# A helical minibinder against an Alteromonas adenosyltransferase

The starting design was an 81-residue minibinder of four helices, set against a helical face and neighboring loops of cob(I)yrinic acid a,c-diamide adenosyltransferase from Alteromonas. All structures and binding outcomes here were predicted by computation, and none was measured.

Target sequence: MKIYTRTGDKGSTQIYADKAVRVDKDDLVVQSYGDMDELNSHIGLLAAYVAARHKPMLHDIQRNLFQAGFAISASSTLTQTDVENLETLIDSITNKMQPNTTFVLPGGSKAAAQAHVCRAVCRRAERAVISLSKHYEVPEVVHAYLNRLSDFLFTFARFMNVEAGVEETKV

Starting binder sequence: MKNFFSEKTRKAILEYFKEEGFTSSAIQDLVLELIREFSDLSEEEKKQMIKDLLEIAIDELEKNGGDKHNLRTLKSYLKYF

Modelled complex:
């Protein structure tokens, strides 16, 4: 058995609640950090597959994911503006693509396939943070950012196929 | 057909969206799961299924004052049905 307890920073009155909370919170926090770290690594790999003009935006997303992690247990620079930046990206990309009345098999170009991997891992990270938030306060901006990021990654995956001239496979 | 999904299935779909989010990304994954369960759907039936999923999510977002960007995004997909 690993140590589930930790020394409370704020005094002994938290040890009783901290023990019960820390066992569940430590597991859920570790899961949330792990999923966000895995996502960040996958976005790094996505950045390796995309044209150079897309890399700075993906690196900005990676920095924001570090800030989302900090927001769970400490202060963070993540704000609603970062969510709005994702919204702007989604809208811009959507306006460049033809309307589609269907959904697709995840795949296509290497960049699109990797963006779908990022999308799936992002949704798992969001589920982990939602599970954490059922018991402990998590800033709403973290939920908003992860929710919007998965939608951006879906949109971006489709855009990477458009740029590569790869037809997506209908479901 | 008026509604592709039974009331039991609609309730399960709403629970899925509450857990997974009201996003095109979440709909993408649900479509893949449902296509697997309904393996003999015609192209018209797939289109109707997707339309019904969008409407379920949009109706819930409107009813509960949900995320406005999610609502706008899903409505943009619905316009082409």
């Amino acid at each position: 058995m690993k140590i589930y307890t930790r020394t409370g920073d704020k005094g002994s009155t938290q040890i009783y609640a901290d023990k019960a909370v820390r066992v569940d919170k430590d597991d859920l926090v570790v899961q949330s950090y792990g999923d966000m770290d895995e996502l960040n690594s996958h976005i790094g790999l996505l950045a390796a597959y995309v044209a150079a003009r897309h890399k700075p935006m993906l690196h900005d997303i990676q920095r924001n994911l570090f800030q989302a992690g900090f927001a769970i247990s400490a202060s963070s620079t993540l704000t609603q503006t970062d969510v709005e930046n994702l919204e702007t990206l989604i809208d811009s990309i959507t306006n460049k693509m033809q309307p589609n009345t269907t959904f697709v098999l995840p795949g296509g170009s290497k960049a699109a396939a990797q963006a779908h991997v990022c999308r799936a891992v992002c949704r798992r990270a969001e589920r982990a943070v939602i599970s954490l938030s059922k018991h402990y306060e998590v800033p709403e901006v973290v939920h908003a950012y992860l929710n919007r990021l998965s939608d951006f990654l879906f949109t971006f995956a489709r855009f990477m196929n458009v740029e590569a001239g790869v037809e997506e496979t209908k479901v | 057909m008026k509604n592709f999904f039974s009331e039991k299935t609609r309730k399960a779909i709403l629970e899925y969206f509450k857990e997974e989010g009201f996003t095109s990304s979440a709909i993408q994954d649900l479509v893949l799961e449902l296509i697997r369960e309904f393996s003999d759907l015609s192209e018209e039936e797939k289109k109707q299924m997707i339309k019904d999923l969008l409407e379920i999510a949009i109706d819930e977002l409107e009813k509960n004052g949900g995320d406005k960007h999610n609502l706008r995004t899903l409505k943009s997909y619905l316009k082409y049905f």

The binder's second helix ran through the middle of the site, with Ser24 and Ser25 hydrogen-bonded to target Asp151, and Ile27, Gln28 and Val31 gathered around target Phe103. On one side, the first helix faced target Arg123 and Arg127. On the other, the fourth helix stretched from target Glu87 and Asp91 to the target loop containing Pro99 and Thr101. Each mutant was made from, and compared with, the best design up to that point, called the parent sequence.

## The fourth helix and the outer surface

H69Y changed a binder histidine that lay against target Glu87, Ile90 and Arg148 and hydrogen-bonded to Asp91. Predicted binding moved upward, and the mutant became the parent sequence. Tyrosine kept the same partners, while binder Phe81 gained contact with target Thr102 and Phe103. The longer ring may have filled the site better while still offering the aspartate a hydrogen-bond donor.

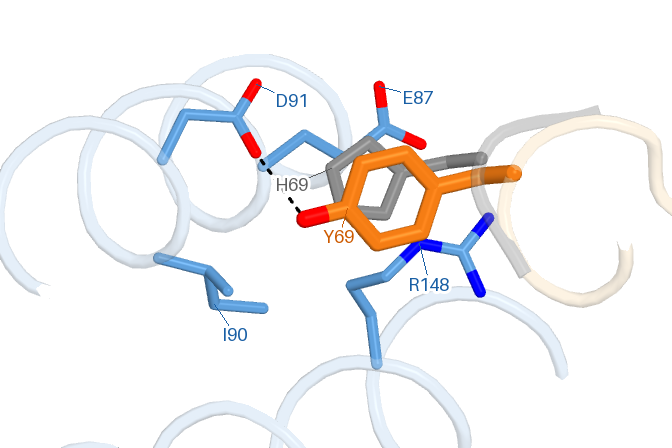
H69Y among target Glu87, Ile90, Asp91 and Arg148, with the old side chain gray, the new one orange and target residues blue. Throughout, dashed lines are the polar contacts of just the one model drawn; the description keeps to bonds found in a majority of the models.

K8E reversed the charge of a first-helix lysine that had no stable contact with the target. The computed outcome was no real change in binding, and the parent sequence stayed. Glutamate found no partner either, so charge probably mattered little here.

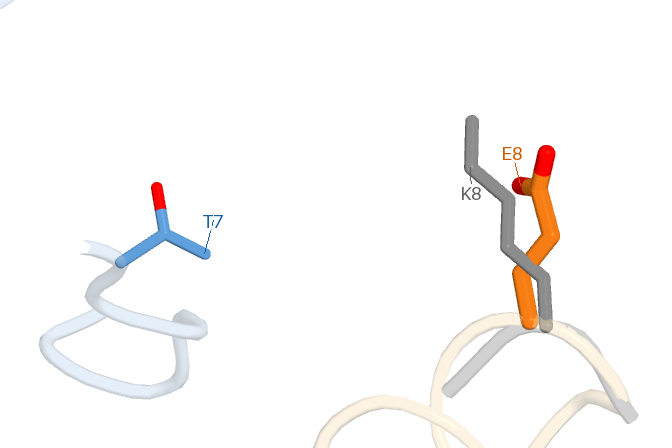
K8E, shown with target Thr7.

E33D shortened an acidic side chain on the second helix that did not engage the target. Predicted binding strength seemed level with the parent sequence, and the mutation was not kept. The aspartate likewise stayed out of the interface.

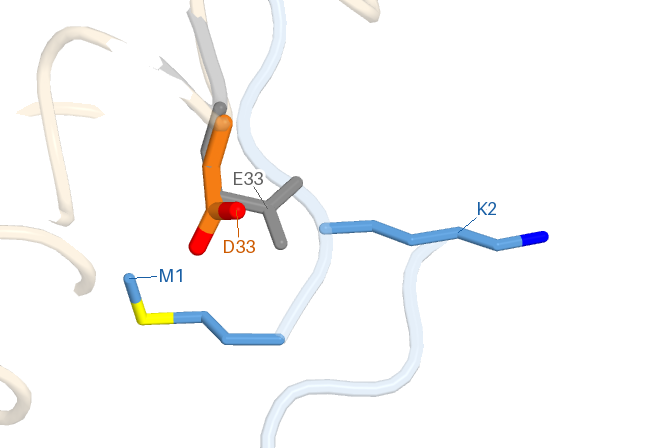
E33D, shown with target Met1 and Lys2.

## The charged flanks and the loop before the second helix

E20L removed a binder glutamate that formed salt bridges with target Arg123 and Arg127. Applied to the parent sequence, it was predicted to disfavor binding and was dropped. Leucine still leaned on Arg127, and its backbone bonded to target Asn147, but the salt bridges were gone, and binder Phe81 left target Thr102 and Phe103. The cost may have come from placing a bulky hydrocarbon in such polar surroundings.

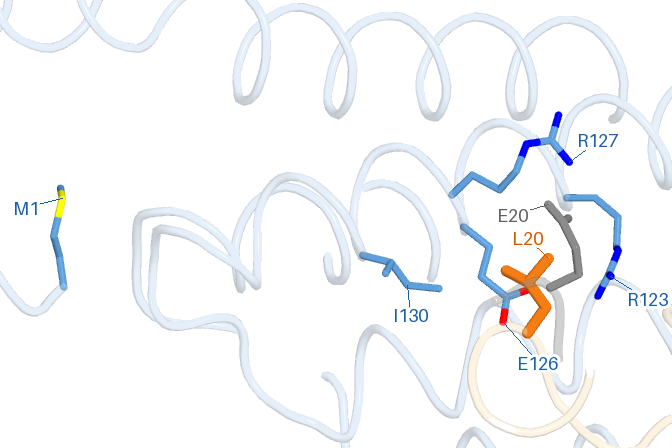
E20L beside target Arg123, Glu126, Arg127 and Ile130.

K8R and R72M came together, the first at a position without steady contacts and the second at an arginine salt-bridged to target Asp91. Modelled binding resembled that of the parent sequence, which was retained. Neither new residue held on to the target. The bridge therefore looked dispensable, as ion pairs exposed to water often are.

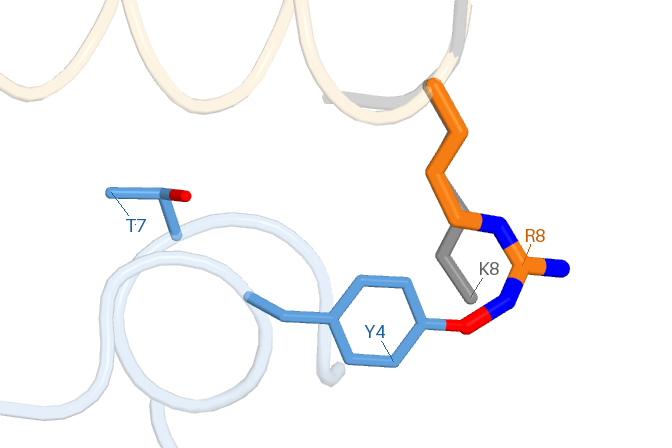
K8R, shown with target Tyr4 and Thr7.

I27V and Y69L altered the isoleucine resting on target Phe103 and the tyrosine lodged among target Glu87, Ile90, Asp91 and Arg148. Predicted binding went sharply downward, and both were discarded. Valine still reached Phe103, but leucine lost Ile90 and the hydrogen bond to Asp91. The binder shifted, its Ile35 leaving target Val171 and its Phe81 leaving target Thr102 and Phe103. Loss of the tyrosine was a plausible cause, though this pair could not separate the mutations.

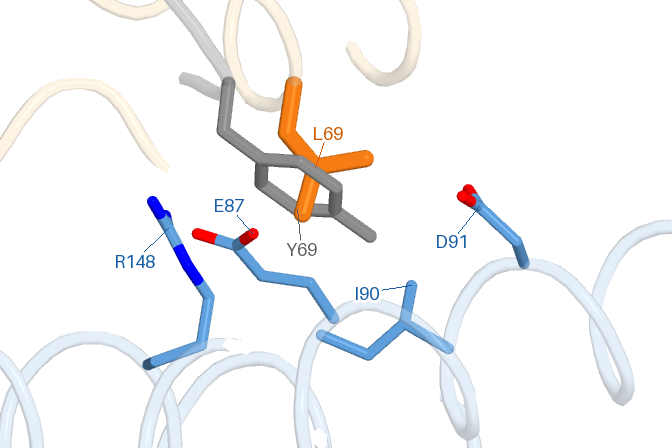
Y69L among target Glu87, Ile90, Asp91 and Arg148.

F22N replaced a binder loop phenylalanine that made no lasting target contact. The predicted outcome was essentially unchanged binding, and phenylalanine stayed. Asparagine was equally unengaged. Binder Ser25 settled against target Asp151 and binder Tyr69 bonded to the backbone of target Glu87, without evident benefit.

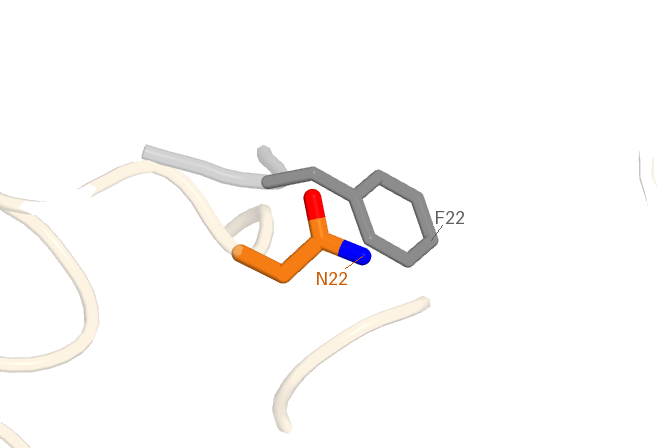
F22N, with no target residue near enough to be drawn.

## The central site and the binder's tail

Q28W changed a glutamine that lay against target Phe103 and Phe154 and hydrogen-bonded to the backbone of Val104. Computed binding strength seemed lower than for the parent sequence, so glutamine remained. Tryptophan touched both rings but lost the backbone bond. The binder also moved, losing hydrogen bonds from its Ser24 side chain to target Asp151 and from its Ser25 backbone to target Arg119, along with the contact between its Ile27 and target Phe103. The indole was probably too large to fit without disturbing its neighbors.

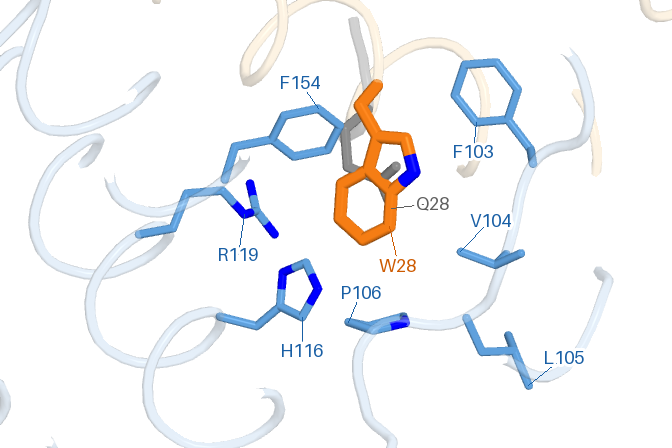
Q28W with target Phe103, Val104, Arg119 and Phe154.

S25A took the hydroxyl from a serine that bonded to target Arg119 through both side chain and backbone, and to Asp151 through its backbone. In the model this disfavored binding, and it was not carried forward. Alanine still sat against target Arg119 and Ser150 and kept the Asp151 bond, but the hydrogen bonds to the arginine disappeared. Although peripheral contacts also changed, the likeliest reading was that the hydroxyl helped hold the arginine in place.

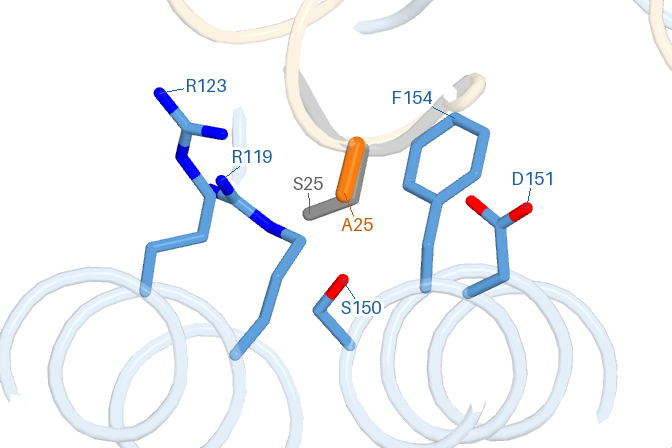
S25A with target Arg119, Ser150 and Asp151.

T9Q and F81Q changed a first-helix threonine with no steady partner and the terminal phenylalanine, which rested on target Thr102 and Phe103. Predicted binding surpassed that of the parent sequence, and both mutations were adopted. Binder Gln9 remained unengaged, Gln81 hydrogen-bonded to the backbone of target Thr101, and binder Tyr69 gained a bond to the backbone of target Glu87. An amide may suit the accessible main chain of the target loop, but neither mutation was tested alone.

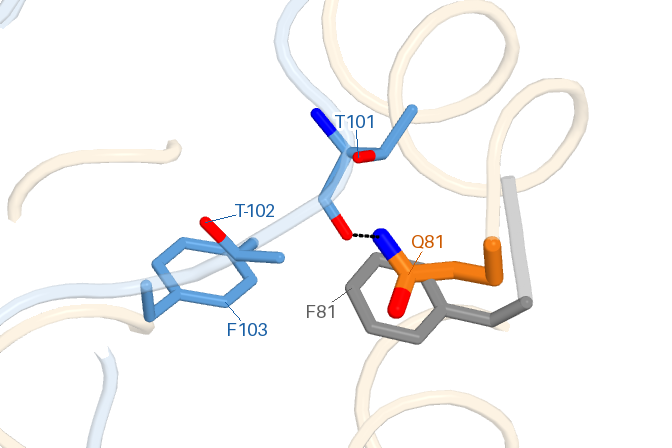
F81Q beside target Thr101, Thr102 and Phe103.

E20Y and Q28M replaced the glutamate paired with target Arg123 and Arg127 and the glutamine bonded to the backbone of target Val104. Computed binding fell steeply, and the parent sequence stood. Tyrosine lay against Arg127 and made a backbone bond to Arg123, without salt bridges. Methionine spread its contacts to target Pro106 and His116 but could not bond to Val104. Binder Ser25 also lost its backbone bond to target Arg119, and binder Val31 left target Phe103. Extra nonpolar contact apparently did not replace the polar fit, though either mutation could have been responsible.

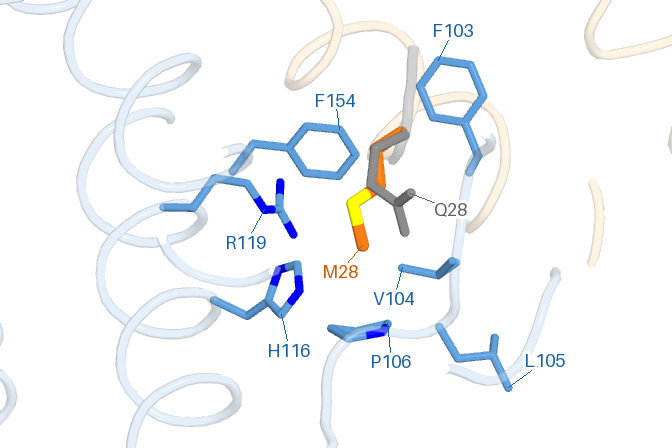
Q28M with target Phe103, Val104, Pro106, His116, Arg119 and Phe154.

S24N and Y69P changed the serine hydrogen-bonded to target Asp151 and the tyrosine bonded to target Glu87 and Asp91. The predicted outcome was a large loss of binding, and neither was kept. Asparagine preserved the backbone bond to Asp151 but not the side-chain bond, while proline made no stable target contact at all. Emptying the tyrosine's site probably hurt, although the share due to S24N remained unknown.

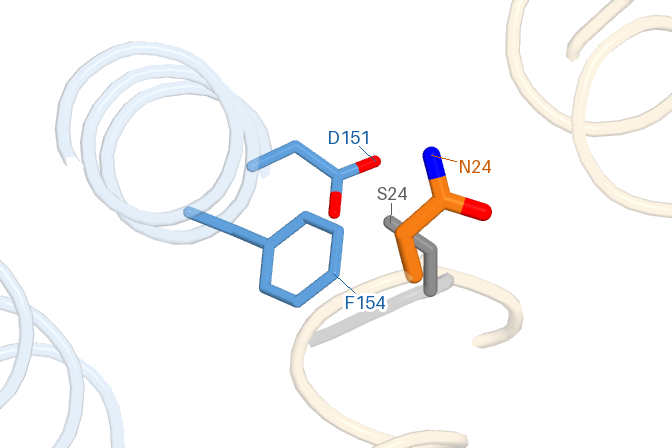
S24N beside target Asp151 and Phe154.

I27A trimmed the binder isoleucine on target Phe103 to a methyl group. Predicted binding strength was higher than for the parent sequence, and this mutant took its place. Alanine still touched the ring, while binder Ser76 gained a backbone hydrogen bond to target Thr101 and binder Tyr77 reached target Thr102. Less bulk may have let the target loop settle closer to the fourth helix.

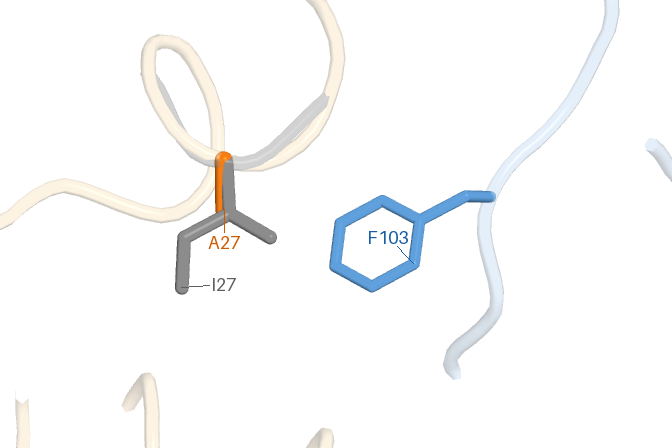
I27A beside target Phe103.

## Around the target's helical face

Y69Q put a flexible amide in place of the ring that contacted target Glu87, Ile90, Asp91 and Arg148. Applied to the parent sequence, it strongly disfavored predicted binding and was rejected. Glutamine still bonded to Asp91, but lost Ile90 and the bond to the Glu87 backbone, and binder Asn70 lost its bond to target Asn147. Hydrogen bonding to the aspartate was evidently not enough. Only histidine and tyrosine had reached Ile90, suggesting that this site preferred an aromatic ring.

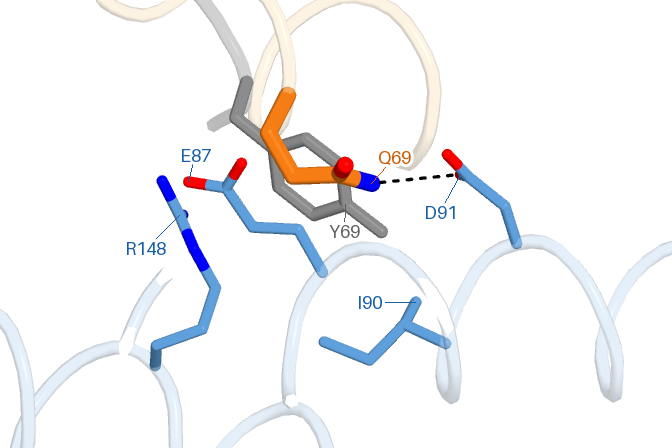
Y69Q among target Glu87, Ile90, Asp91 and Arg148.

A12I enlarged a first-helix alanine that had no consistent target contact. Computed binding resembled that of the parent sequence, so alanine stayed. Even the larger side chain found nothing on the target to rest against.

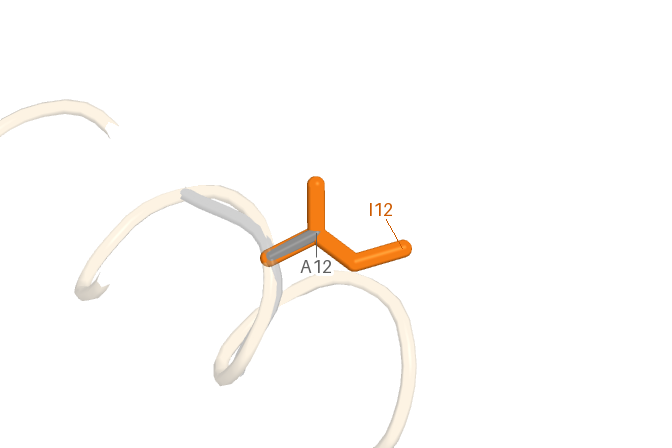
A12I, with no target residue close enough to be shown.

A26Q lengthened a second-helix alanine that only grazed target Arg123. Predicted binding moved downward, and the mutation was set aside. Glutamine lay along Arg123 and hydrogen-bonded to target Glu126, but binder Ser24 and Ser25 lost their backbone bonds to target Asp151, and binder Asn70 let go of target Asn147. The free backbone NH groups at the start of a helix make a natural site for a carboxylate, and the longer side chain probably pried that arrangement apart.

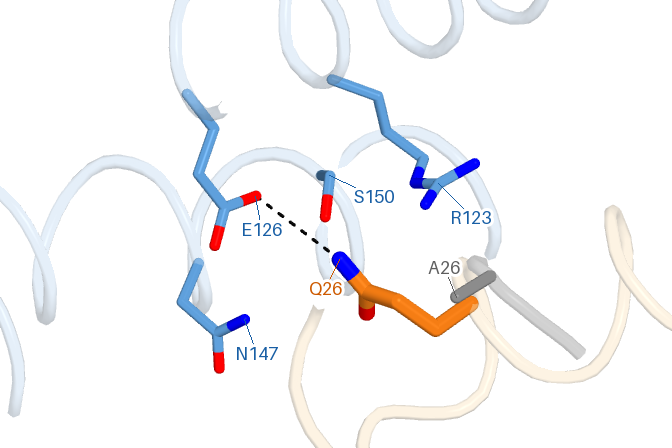
A26Q with target Arg123, Glu126, Asn147 and Ser150.

E20S put a small polar residue in place of the glutamate bridging target Arg123 and Arg127. The modelled outcome was no real change in binding, and the parent sequence was kept. Serine only brushed target Arg123 and Glu126. The salt bridges thus seemed to add little, which suggested that leucine had suffered from its greasy bulk more than from the missing charge.

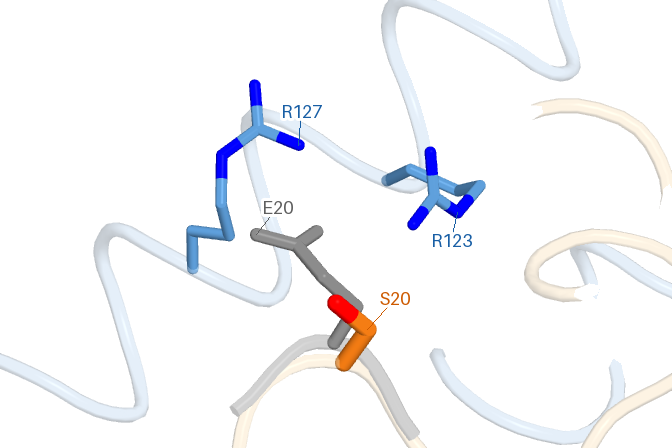
E20S beside target Arg123 and Arg127.

E19D, E20N, T23S and N70S were made together. Binder Glu19 had only skimmed target Ile130, and binder Glu20 had paired with target Arg123 and Arg127. Binder Thr23 had rested on target Asn147 and Asp151, and binder Asn70 had bonded to target Asn147 and Arg148. Predicted binding surpassed that of the parent sequence, and all four were kept.

Binder Asp19 now formed a salt bridge with target Lys134, while binder Asn20 lay against target Arg127 and made a backbone bond to Arg123. Binder Ser23 touched the target only lightly, and both Ser70 and the backbone of binder Phe22 bonded to target Asn147. Binder Tyr16 and Asp29 gave up their contacts with target Arg123. Shorter side chains may have let the binder's main chain approach more closely, but no single mutation could be credited.

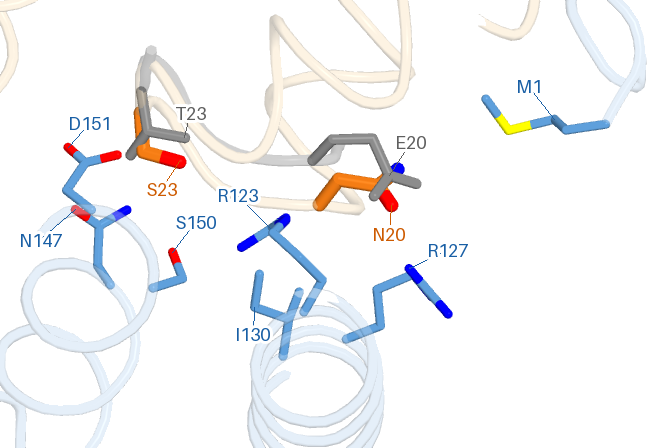
E20N and T23S with target Arg123, Arg127, Asn147 and Asp151.

## The interface as a whole

That mutant was the best design overall, with predicted binding far better than at the start and a confidently modelled interface. It carried T9Q, E19D, E20N, T23S, I27A, H69Y, N70S and F81Q.

Final binder sequence: MKNFFSEKQRKAILEYFKDNGFSSSAAQDLVLELIREFSDLSEEEKKQMIKDLLEIAIDELEKNGGDKYSLRTLKSYLKYQ

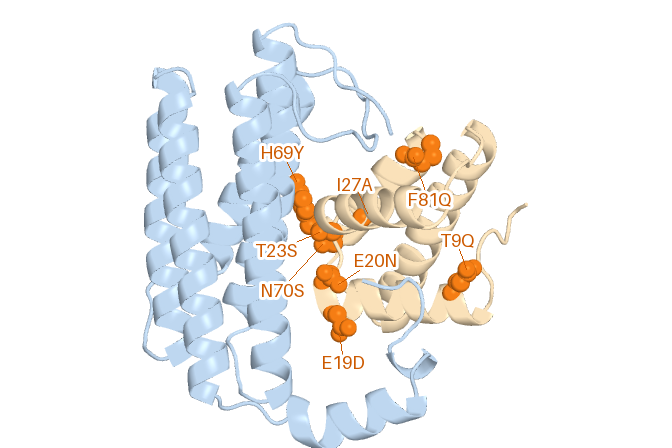
The whole final complex, with the target pale blue, the binder pale orange and the side chains that differ from the start as orange spheres.

The predictions favored a compact, polar start to the binder's second helix, seated on target Asp151 and Arg119. That meant serine at position 25, a small residue at 26 and probably serine at 24, which was only changed as part of a pair. Beside target Phe103, they favored alanine at binder position 27 and glutamine at 28, whose amide could reach the backbone of target Val104. At binder position 69 they favored tyrosine, which combined a ring against target Ile90 and Arg148 with hydrogen bonds to Glu87 and Asp91.

Short polar residues at binder positions 19, 20, 23 and 70 were favored as a group, as were the paired glutamines at 9 and 81. The substitutions tried at 8, 12, 22, 33 and 72 made little predicted difference. The models argued against removing the ring at 69 or the hydroxyl at 25, against large hydrophobic residues at 20 and 28, and against longer side chains that won contacts of their own at the expense of the central hydrogen bonds.